# Side-chain changes in a minibinder against an ML domain protein

The surface covered by this 69-residue minibinder was a set of beta strands and adjoining loops on an ML domain-containing protein from Rhabditophanes sp. KR3021. All structures and changes in binding described here came from computer prediction, and none from laboratory measurement.

Target sequence: MTSCSNIIFVLAICAITVNCYPERVWSNVHFKNCKSKYEVVKVESTCNYVDDKCIFKHGQSPLLKITFRPNNAALGLTAGVKAKLDSSFVDFTLDNNDACLSGNVRCPLTPGETQQYIQGVNIREEYPNVGVQVNWQLFDNETKEAAVCIVFLGSVEN

Starting binder sequence: NQEEEDELNPYSEEERRPINEKNDPLIGPLLELSPEELEAAYEKMKAKYGEGMAKAILQVVLKRKRQRQ

Here is the predicted structure of the unmutated complex.
């Protein structure tokens, strides 16, 4: 029974894993479409995704990724985020709501060119530990219509 | 209009329930306050977090107080 060889192998693996930062893992997010003008291909997040909900832990900044395909040309998109906590909507102001500047969207947008909007959100300590509905919209800067409109569920935790 | 609002609000209260209902360090102490103390706490939260978040926290507190009865 060779215990020294097994111990060295196990310790080497544990040492490597102990010194590594956790990798971000993308989960597919189940969402409802609130009449997006563009095709929404999928929604993904780095949140811990359990039972069709994003687990939002205080102090973390999960990413959201929306893959979409424009139907029309557009000069730019502006993000708007609301969360429903119990019976009240709360507007969440992004540090920068310009999807072209901070959201990874290439602007102007060309019809048929699939793109990915990517944005992080800080889960602040004052957010209550409740279930939330997240409404995420990208508005056409010119028409003000929702090019992208998705709704998904989350659960705020410590 | 109503159709537009329905599209923005497609989940029921049951579907929105949290996965883990644990005591909340912010909410727990608020549950013990009298109505006068809670009103004072609300004004402090409004100044600190903004009216929208303060209102949302208050509605959670009032709902949980009713459920304790």
């Amino acid at each position: 029974m060779t215990s020294c060889s097994n111990i060295i192998f196990v310790l080497a693996i544990c040492a490597i894993t102990v010194n590594c930062y956790p990798e971000r893992v993308w989960s597919n997010v189940h969402f409802k479409n609130c009449k997006s003008k563009y095709e929404v291909v999928k929604v993904e997040s780095t949140c811990n995704y359990v039972d069709d909900k994003c687990i939002f832990k205080h102090g973390q900044s999960p990413l959201l990724k929306i893959t979409f395909r424009p139907n029309n040309a557009a000069l730019g998109l502006t993000a708007g985020v609301k969360a429903k906590l119990d019976s009240s909507f709360v507007d969440f102001t992004l540090d920068n709501n310009d999807a072209c500047l901070s959201g990874n969207v290439r602007c102007p947008l060309t019809p048929g060119e699939t793109q990915q909007y990517i944005q992080g959100v800080n889960i602040r300590e004052e957010y209550p530990n409740v279930g939330v509905q997240v409404n995420w919209q990208l508005f056409d800067n010119e028409t003000k219509e929702a090019a992208v409109c998705i709704v998904f569920l989350g659960s705020v935790e410590n | 209009n109503q159709e537009e609002e329905d599209e923005l609000n497609p989940y029921s209260e049951e579907e929105r329930r949290p996965i883990n209902e644990k005591n909340d360090p912010l909410i727990g102490p608020l549950l013990e306050l009298s109505p006068e103390e809670l009103e004072a706490a609300y004004e402090k939260m409004k100044a600190k977090y903004g009216e929208g978040m303060a209102k949302a926290i208050l509605q959670v507190v009032l709902k949980r107080k009713r459920q304790r009865q």

In the starting model, the binder's helix 1 and the loop after it lay against target Lys32, Cys34, Gln133 and Val151. Helix 2 ran past target Lys53, Lys84 and Ser155, while helices 3 and 4 met the target segments from Leu85 to Ser88 and from Glu126 to Val130. Each variant was made from, and compared with, the best design up to that point, called the reference.

## Helices 2 and 4

Benchmarked against the starting design, the Q59N variant ranked higher for predicted binding. Gln59, in binder helix 4, had hydrogen-bonded to target Ser87 and Ser88, whereas Asn59 kept only the bond to Ser88. Asparagine offers the same amide on a shorter, less flexible side chain, which may have suited this loop edge, although the contacts alone did not explain the gain. Q59N was carried forward.

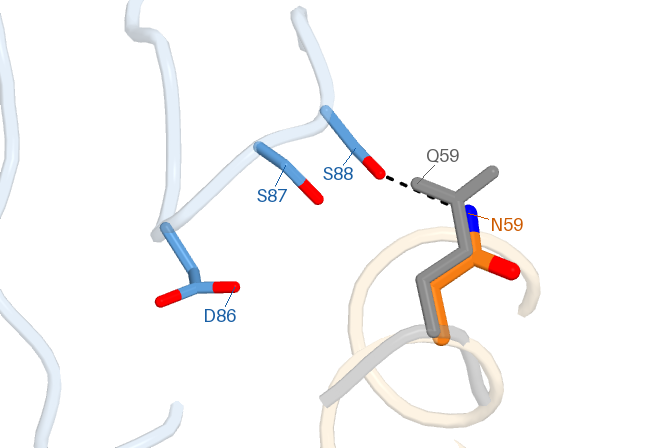
Q59N beside target Asp86, Ser87 and Ser88, with the old side chain in gray, the new one in orange and target residues in blue. Each close-up shows one of several predicted models, with close polar atoms joined by dashes; only those that persist from model to model count as bonds in the text.

With I19M, the binder was predicted to rank far below the reference. Ile19, in helix 2, had packed against target Val50, Lys53, Ile55 and Ser155. Methionine kept most of these contacts and the backbone hydrogen bond to Ser155, but exchanged Val50 for Asp51, and binder Asn20 lost its bond to target Glu157. In this binding arrangement, the compact, branched isoleucine probably fitted the site better than a long, flexible chain.

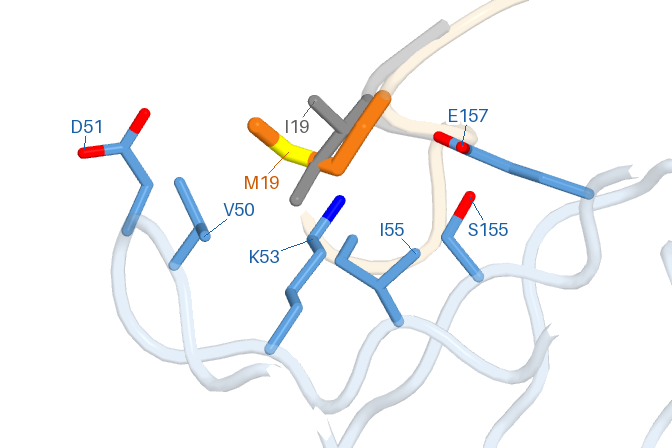
I19M among target Val50, Asp51, Lys53, Ile55, Ser155 and Glu157.

The paired changes N20L and L26P seemed to hurt predicted binding severely. In helix 2, Asn20 had hydrogen-bonded to target Glu157 and Leu26 had rested against target Glu126; the variant could not be placed reliably on the target. A leucine side chain cannot form that bond, and proline tends to disrupt helices, so either change could have been responsible.

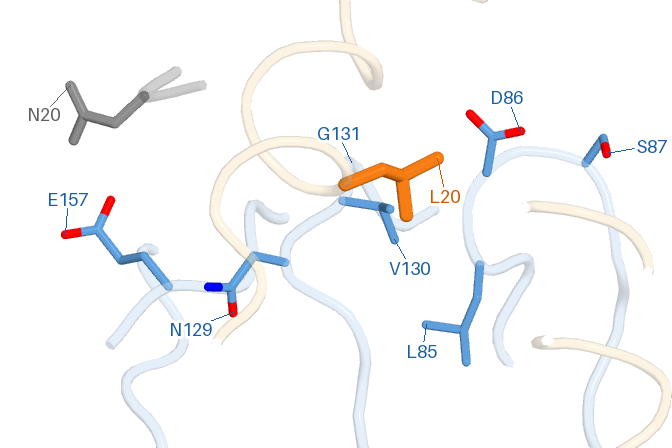
N20L near target Asp86, Asn129, Val130 and Glu157, with the variant laid onto the earlier design's pose.

Computationally, the binder carrying R64I bound comparably to the reference. Arg64, in helix 4, had donated a hydrogen bond to the backbone of target Asn129, while isoleucine made no persistent contact. That bond apparently contributed little, as is common for long, flexible side chains. Arg64 was retained.

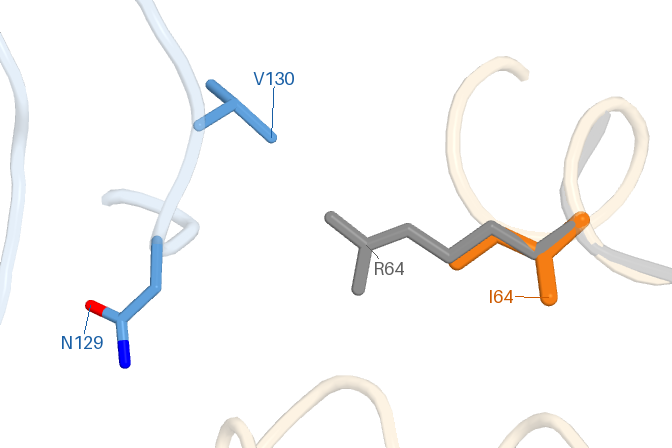
R64I near target Asn129 and Val130.

## Around target Cys34, Leu85 and Glu126

For the variant combining L8M and R16Q, the predicted verdict was strongly detrimental. Leu8, in helix 1, had packed on target Cys34, with backbone hydrogen bonds to Gln133 and Asn135. Arg16, in helix 2, had bonded to the backbone of target Asp86 while lying against the like-charged Lys84. The variant had no dependable binding arrangement, so its contacts could not be read, and the effects of the two changes could not be separated.

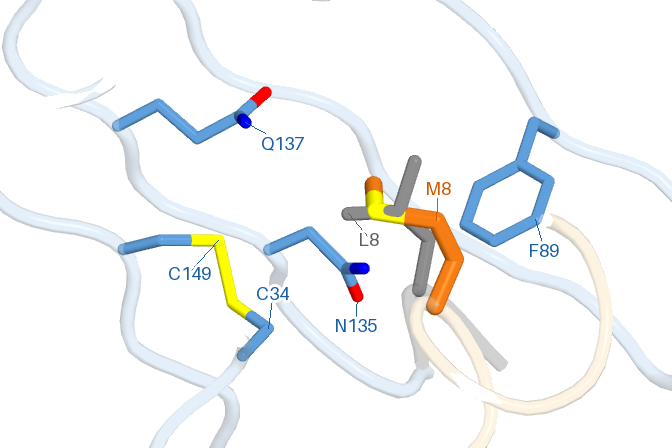
L8M beside target Cys34, Phe89, Asn135, Gln137 and Cys149.

Set against the reference, the Y49F variant ranked lower for predicted binding. Both tyrosine and phenylalanine at this helix 3 position packed on target Glu126, so the contacts left the decline unexplained. Tyrosine's hydroxyl may have made the ring a better neighbor for an acidic side chain.

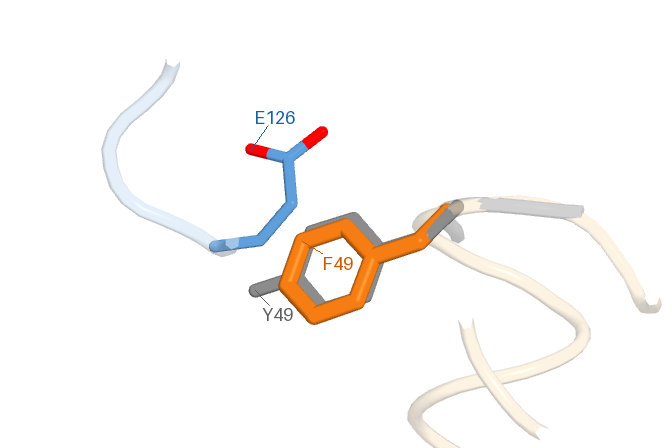
Y49F beside target Glu126.

With A56L, the modelled binder fell far below the reference. Ala56, in helix 4, had sat against target Leu85, and leucine reached Pro128 as well. However, binder Met53 lost its packing on target Leu85 and Phe92, and binder Asn59 lost its bond to Ser88. The larger side chain probably wedged the helix away from the surface, costing more than the added contact supplied.

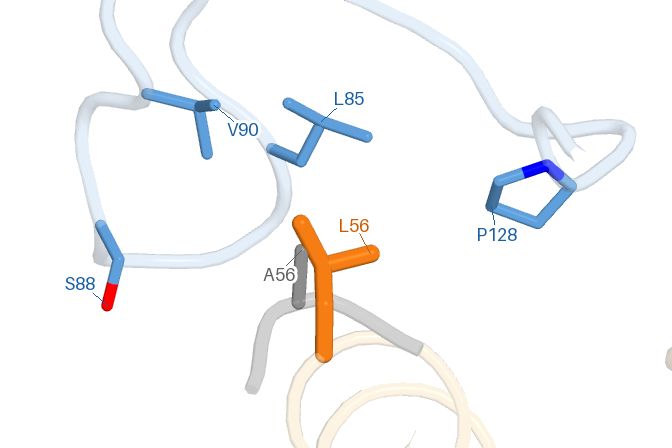
A56L among target Leu85, Ser88, Val90 and Pro128.

## The loop after helix 1 and the helices beyond it

The P10W change seemed to do little to predicted binding. Pro10, in the binder loop, had packed on target Lys32 and Val151. Tryptophan kept both, reached Cys34 and made a backbone hydrogen bond to Lys32. Meanwhile, binder Leu8 moved from target Cys34 to Phe89 and lost its backbone bond to Asn135, and binder Glu7 stopped packing on target Lys35. Gains in the loop may have been offset by losses in helix 1, and Pro10 stayed.

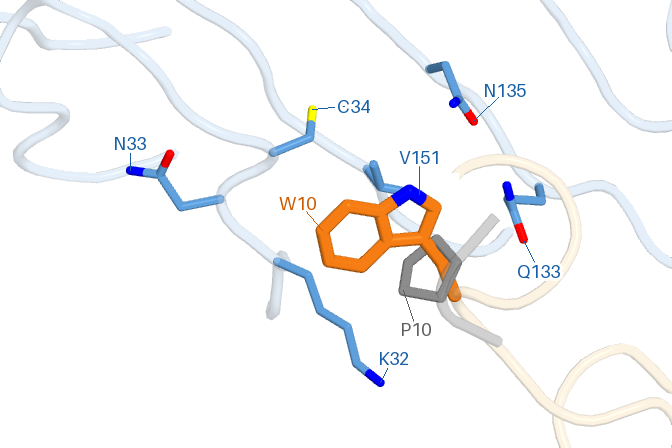
P10W near target Lys32, Cys34, Gln133, Asn135 and Val151.

In the calculations, the binder carrying P10Y and R17E bound unfavorably compared with the reference. Like tryptophan, Tyr10 packed on target Lys32, Cys34 and Val151, and its backbone bonded to Lys32 and also Gln133. Binder Leu8 again left Cys34. In helix 2, Glu17 kept the backbone bond that Arg17 had made to target Lys53. Since another aromatic residue had been tolerated at position 10, the charge reversal was a plausible cause, but it was never tested alone.

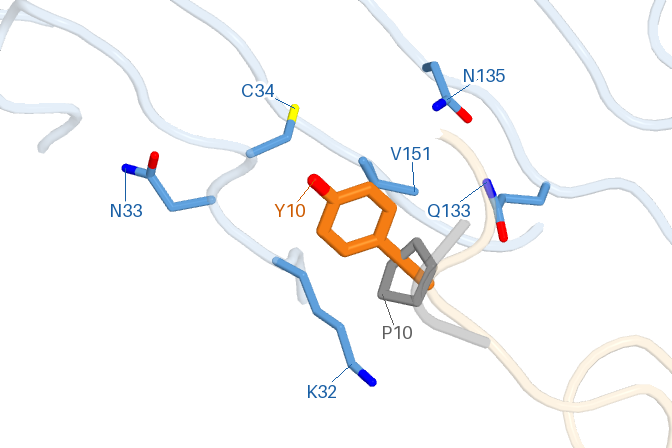
P10Y near target Lys32, Cys34, Gln133, Asn135 and Val151.

The combination of L26Y and A56H was predicted to be highly detrimental. Binder Leu26 and Ala56 had packed on target Glu126 and Leu85, respectively, and with rings at both positions no credible complex emerged. Crowding at position 56 would agree with the A56L result, although Tyr26 could also have contributed.

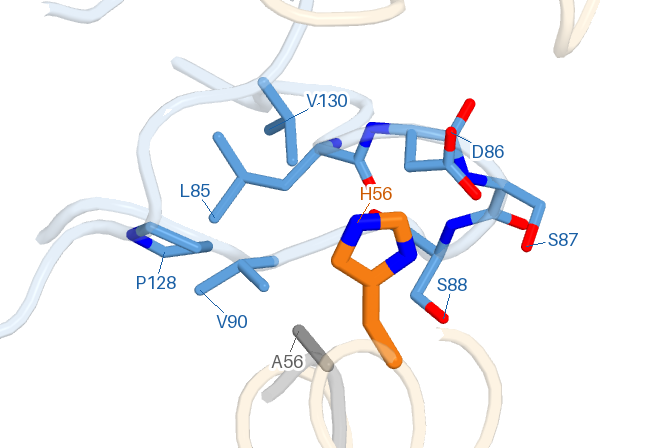
A56H near target Leu85, Ser88, Val90, Pro128 and Val130, with the variant laid onto the earlier design's pose.

Compared with the reference, the Y11F variant ranked lower in computed binding. Tyr11, in the binder loop, had packed on target Lys32, Gln133, Val151, Phe152 and Leu153. Phenylalanine kept all of these and added His30, but binder Arg16 and Arg17 lost their hydrogen bonds to target Asp86 and Lys53. The hydroxyl may have helped to seat the ring, and with it the start of helix 2.

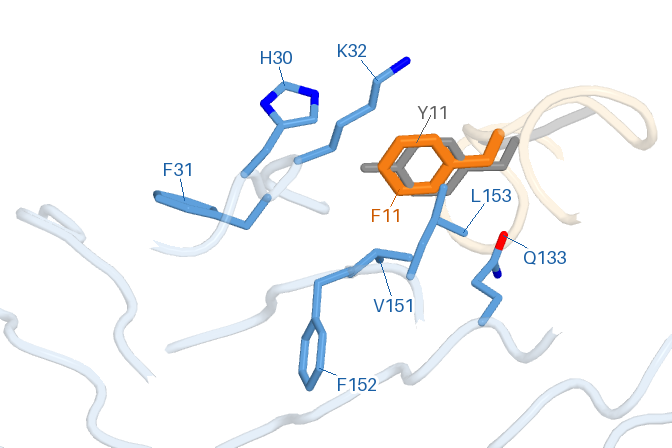
Y11F among target His30, Lys32, Gln133, Val151, Phe152 and Leu153.

With P10L and N59L, the binder was expected to rank far below the reference. Leu10 made the same target contacts that Tyr10 had made, adding Cys34 to proline's partners. In helix 4, Leu59 only grazed target Ser87 and Ser88, and the asparagine's hydrogen bond to Ser88 was gone. A nonpolar side chain seemed a poor match for these serines, although the loss could not be assigned to one change.

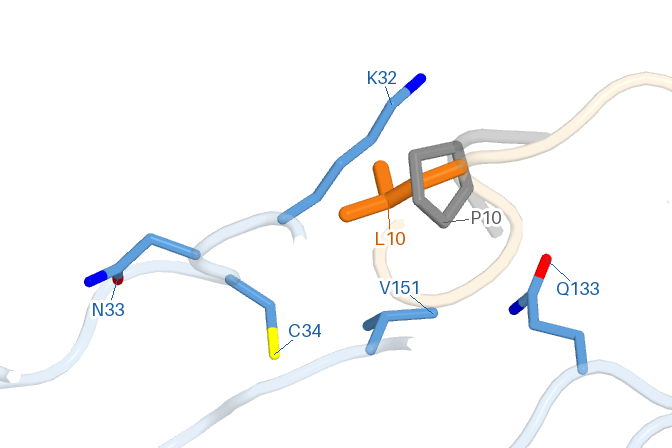
P10L near target Lys32, Cys34, Gln133 and Val151.

## Helix 2 and its neighbors

The N20R change seemed to help predicted binding. Binder Asn20 had bonded to target Glu157, whereas Arg20 only brushed Asp86, and the binder shifted on the target. Binder Glu15 gave up its backbone bond to target Lys53 and formed a salt bridge with Lys32, while Ile19 came to pack on target Gly131 and Val132. Binder Asn9 lost its hydrogen bond to target Lys84. The benefit probably came from this repositioning more than from arginine's own slight contact. N20R joined Q59N in the reference.

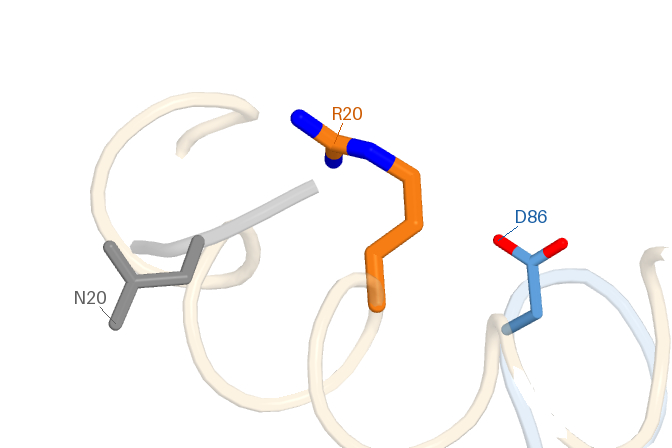
N20R beside target Asp86, with the old binder laid onto the new pose.

Computationally, the binder carrying N9S and R16E bound favorably compared with this reference. In the loop, Asn9 had only packed on target Lys84; Ser9 also hydrogen-bonded to Lys84 and Gln133. In helix 2, Arg16 had scarcely reached target Gln133; Glu16 bonded to it and formed a salt bridge with Lys84. Binder Leu8 also gained packing on target Phe89 and Asn135. A small hydroxyl and a carboxylate both suit a lysine and glutamine pair, so either change or both may have helped. Both were carried forward.

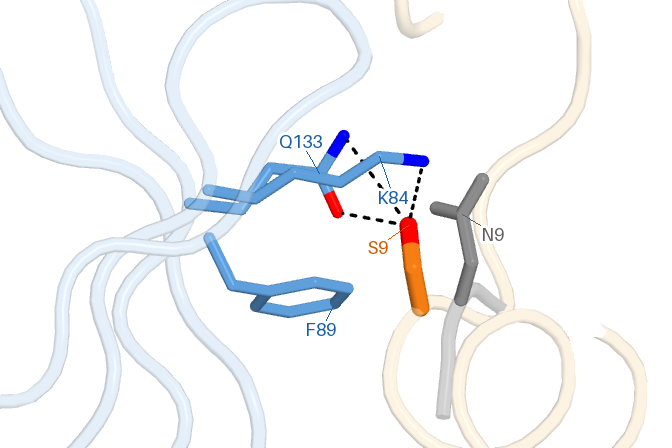
N9S beside target Lys84, Phe89 and Gln133.

When I19M was tested on the updated reference, the predicted verdict was inconsequential. Binder Ile19 now lay on target Gly131, Val132 and Leu153, and methionine kept these contacts while adding Lys53. The same change had been very costly before helix 2 moved, which suggested that the new site was less selective about side-chain shape. Ile19 was retained.

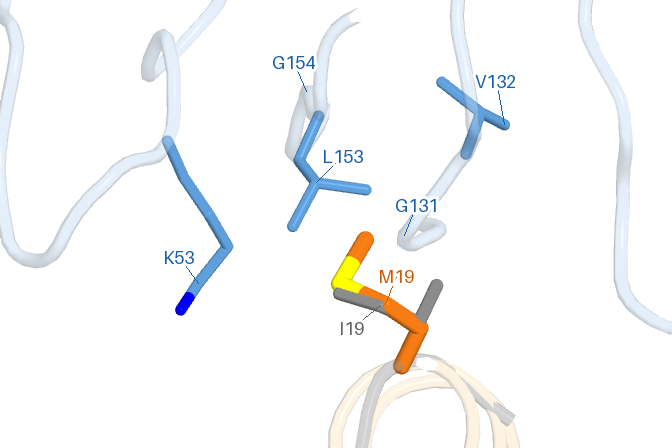
I19M among target Lys53, Gly131, Val132, Leu153 and Gly154.

Benchmarked against the reference, the variant with D24A and K55R ranked about equally for predicted binding. Neither position 24 in helix 2 nor position 55 in helix 4 held a lasting target contact before or after the changes, which probably explained the small effect. Binder Ile19 lost some packing and Ile57 gained contact with target Leu85. Neither change was kept.

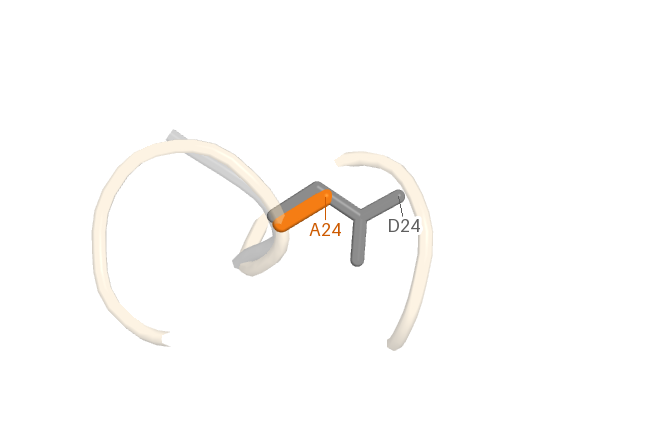
D24A, with no target residue close enough to be drawn.

## What the target surface favors

The best design carried N9S, R16E, N20R and Q59N. It ranked far above the starting design for predicted binding, and its interface was modelled with confidence.

Final binder sequence: NQEEEDELSPYSEEEERPIREKNDPLIGPLLELSPEELEAAYEKMKAKYGEGMAKAILNVVLKRKRQRQ

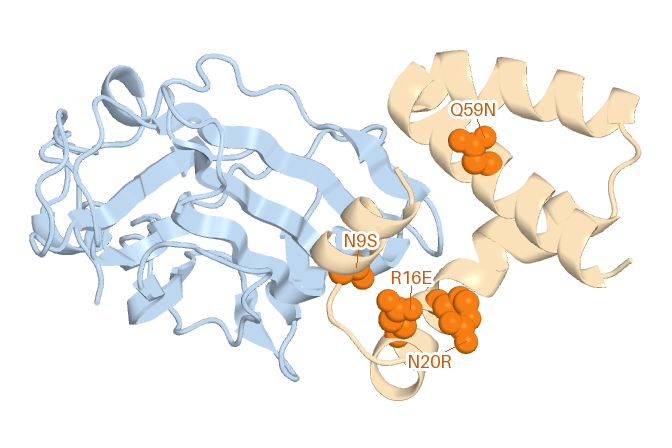
The whole final complex, with the target in pale blue, the binder in pale orange and the side chains that differ from the start as orange spheres.

The predictions favored polar and acidic partners for the target's lysines. Binder Ser9 and Glu16, introduced together, both engaged target Lys84 and Gln133, while Glu7 and Glu15 paired with target Lys35 and Lys32. Nonpolar packing came from binder Leu8 on target Phe89, Pro10 and Tyr11 on Val151, and Ile19 on Val132 and Leu153. Tyrosine was preferred to phenylalanine at binder position 11, where its final contacts included a hydrogen bond to the Val151 backbone, and at position 49, beside target Glu126.

Arginine was favored at binder position 20, where it and Arg64 ended up against target Asp86. Before the binder shifted, the predictions also preferred a small residue at position 56 and asparagine at 59, although Asn59 made no steady contact in the final model. They argued against adding bulk at 56 or removing either tyrosine hydroxyl, and, less certainly, against proline at 26 or leucine at 59. Position 19 accepted methionine only after the shift, so each preference is best read together with the binding arrangement in which it was found.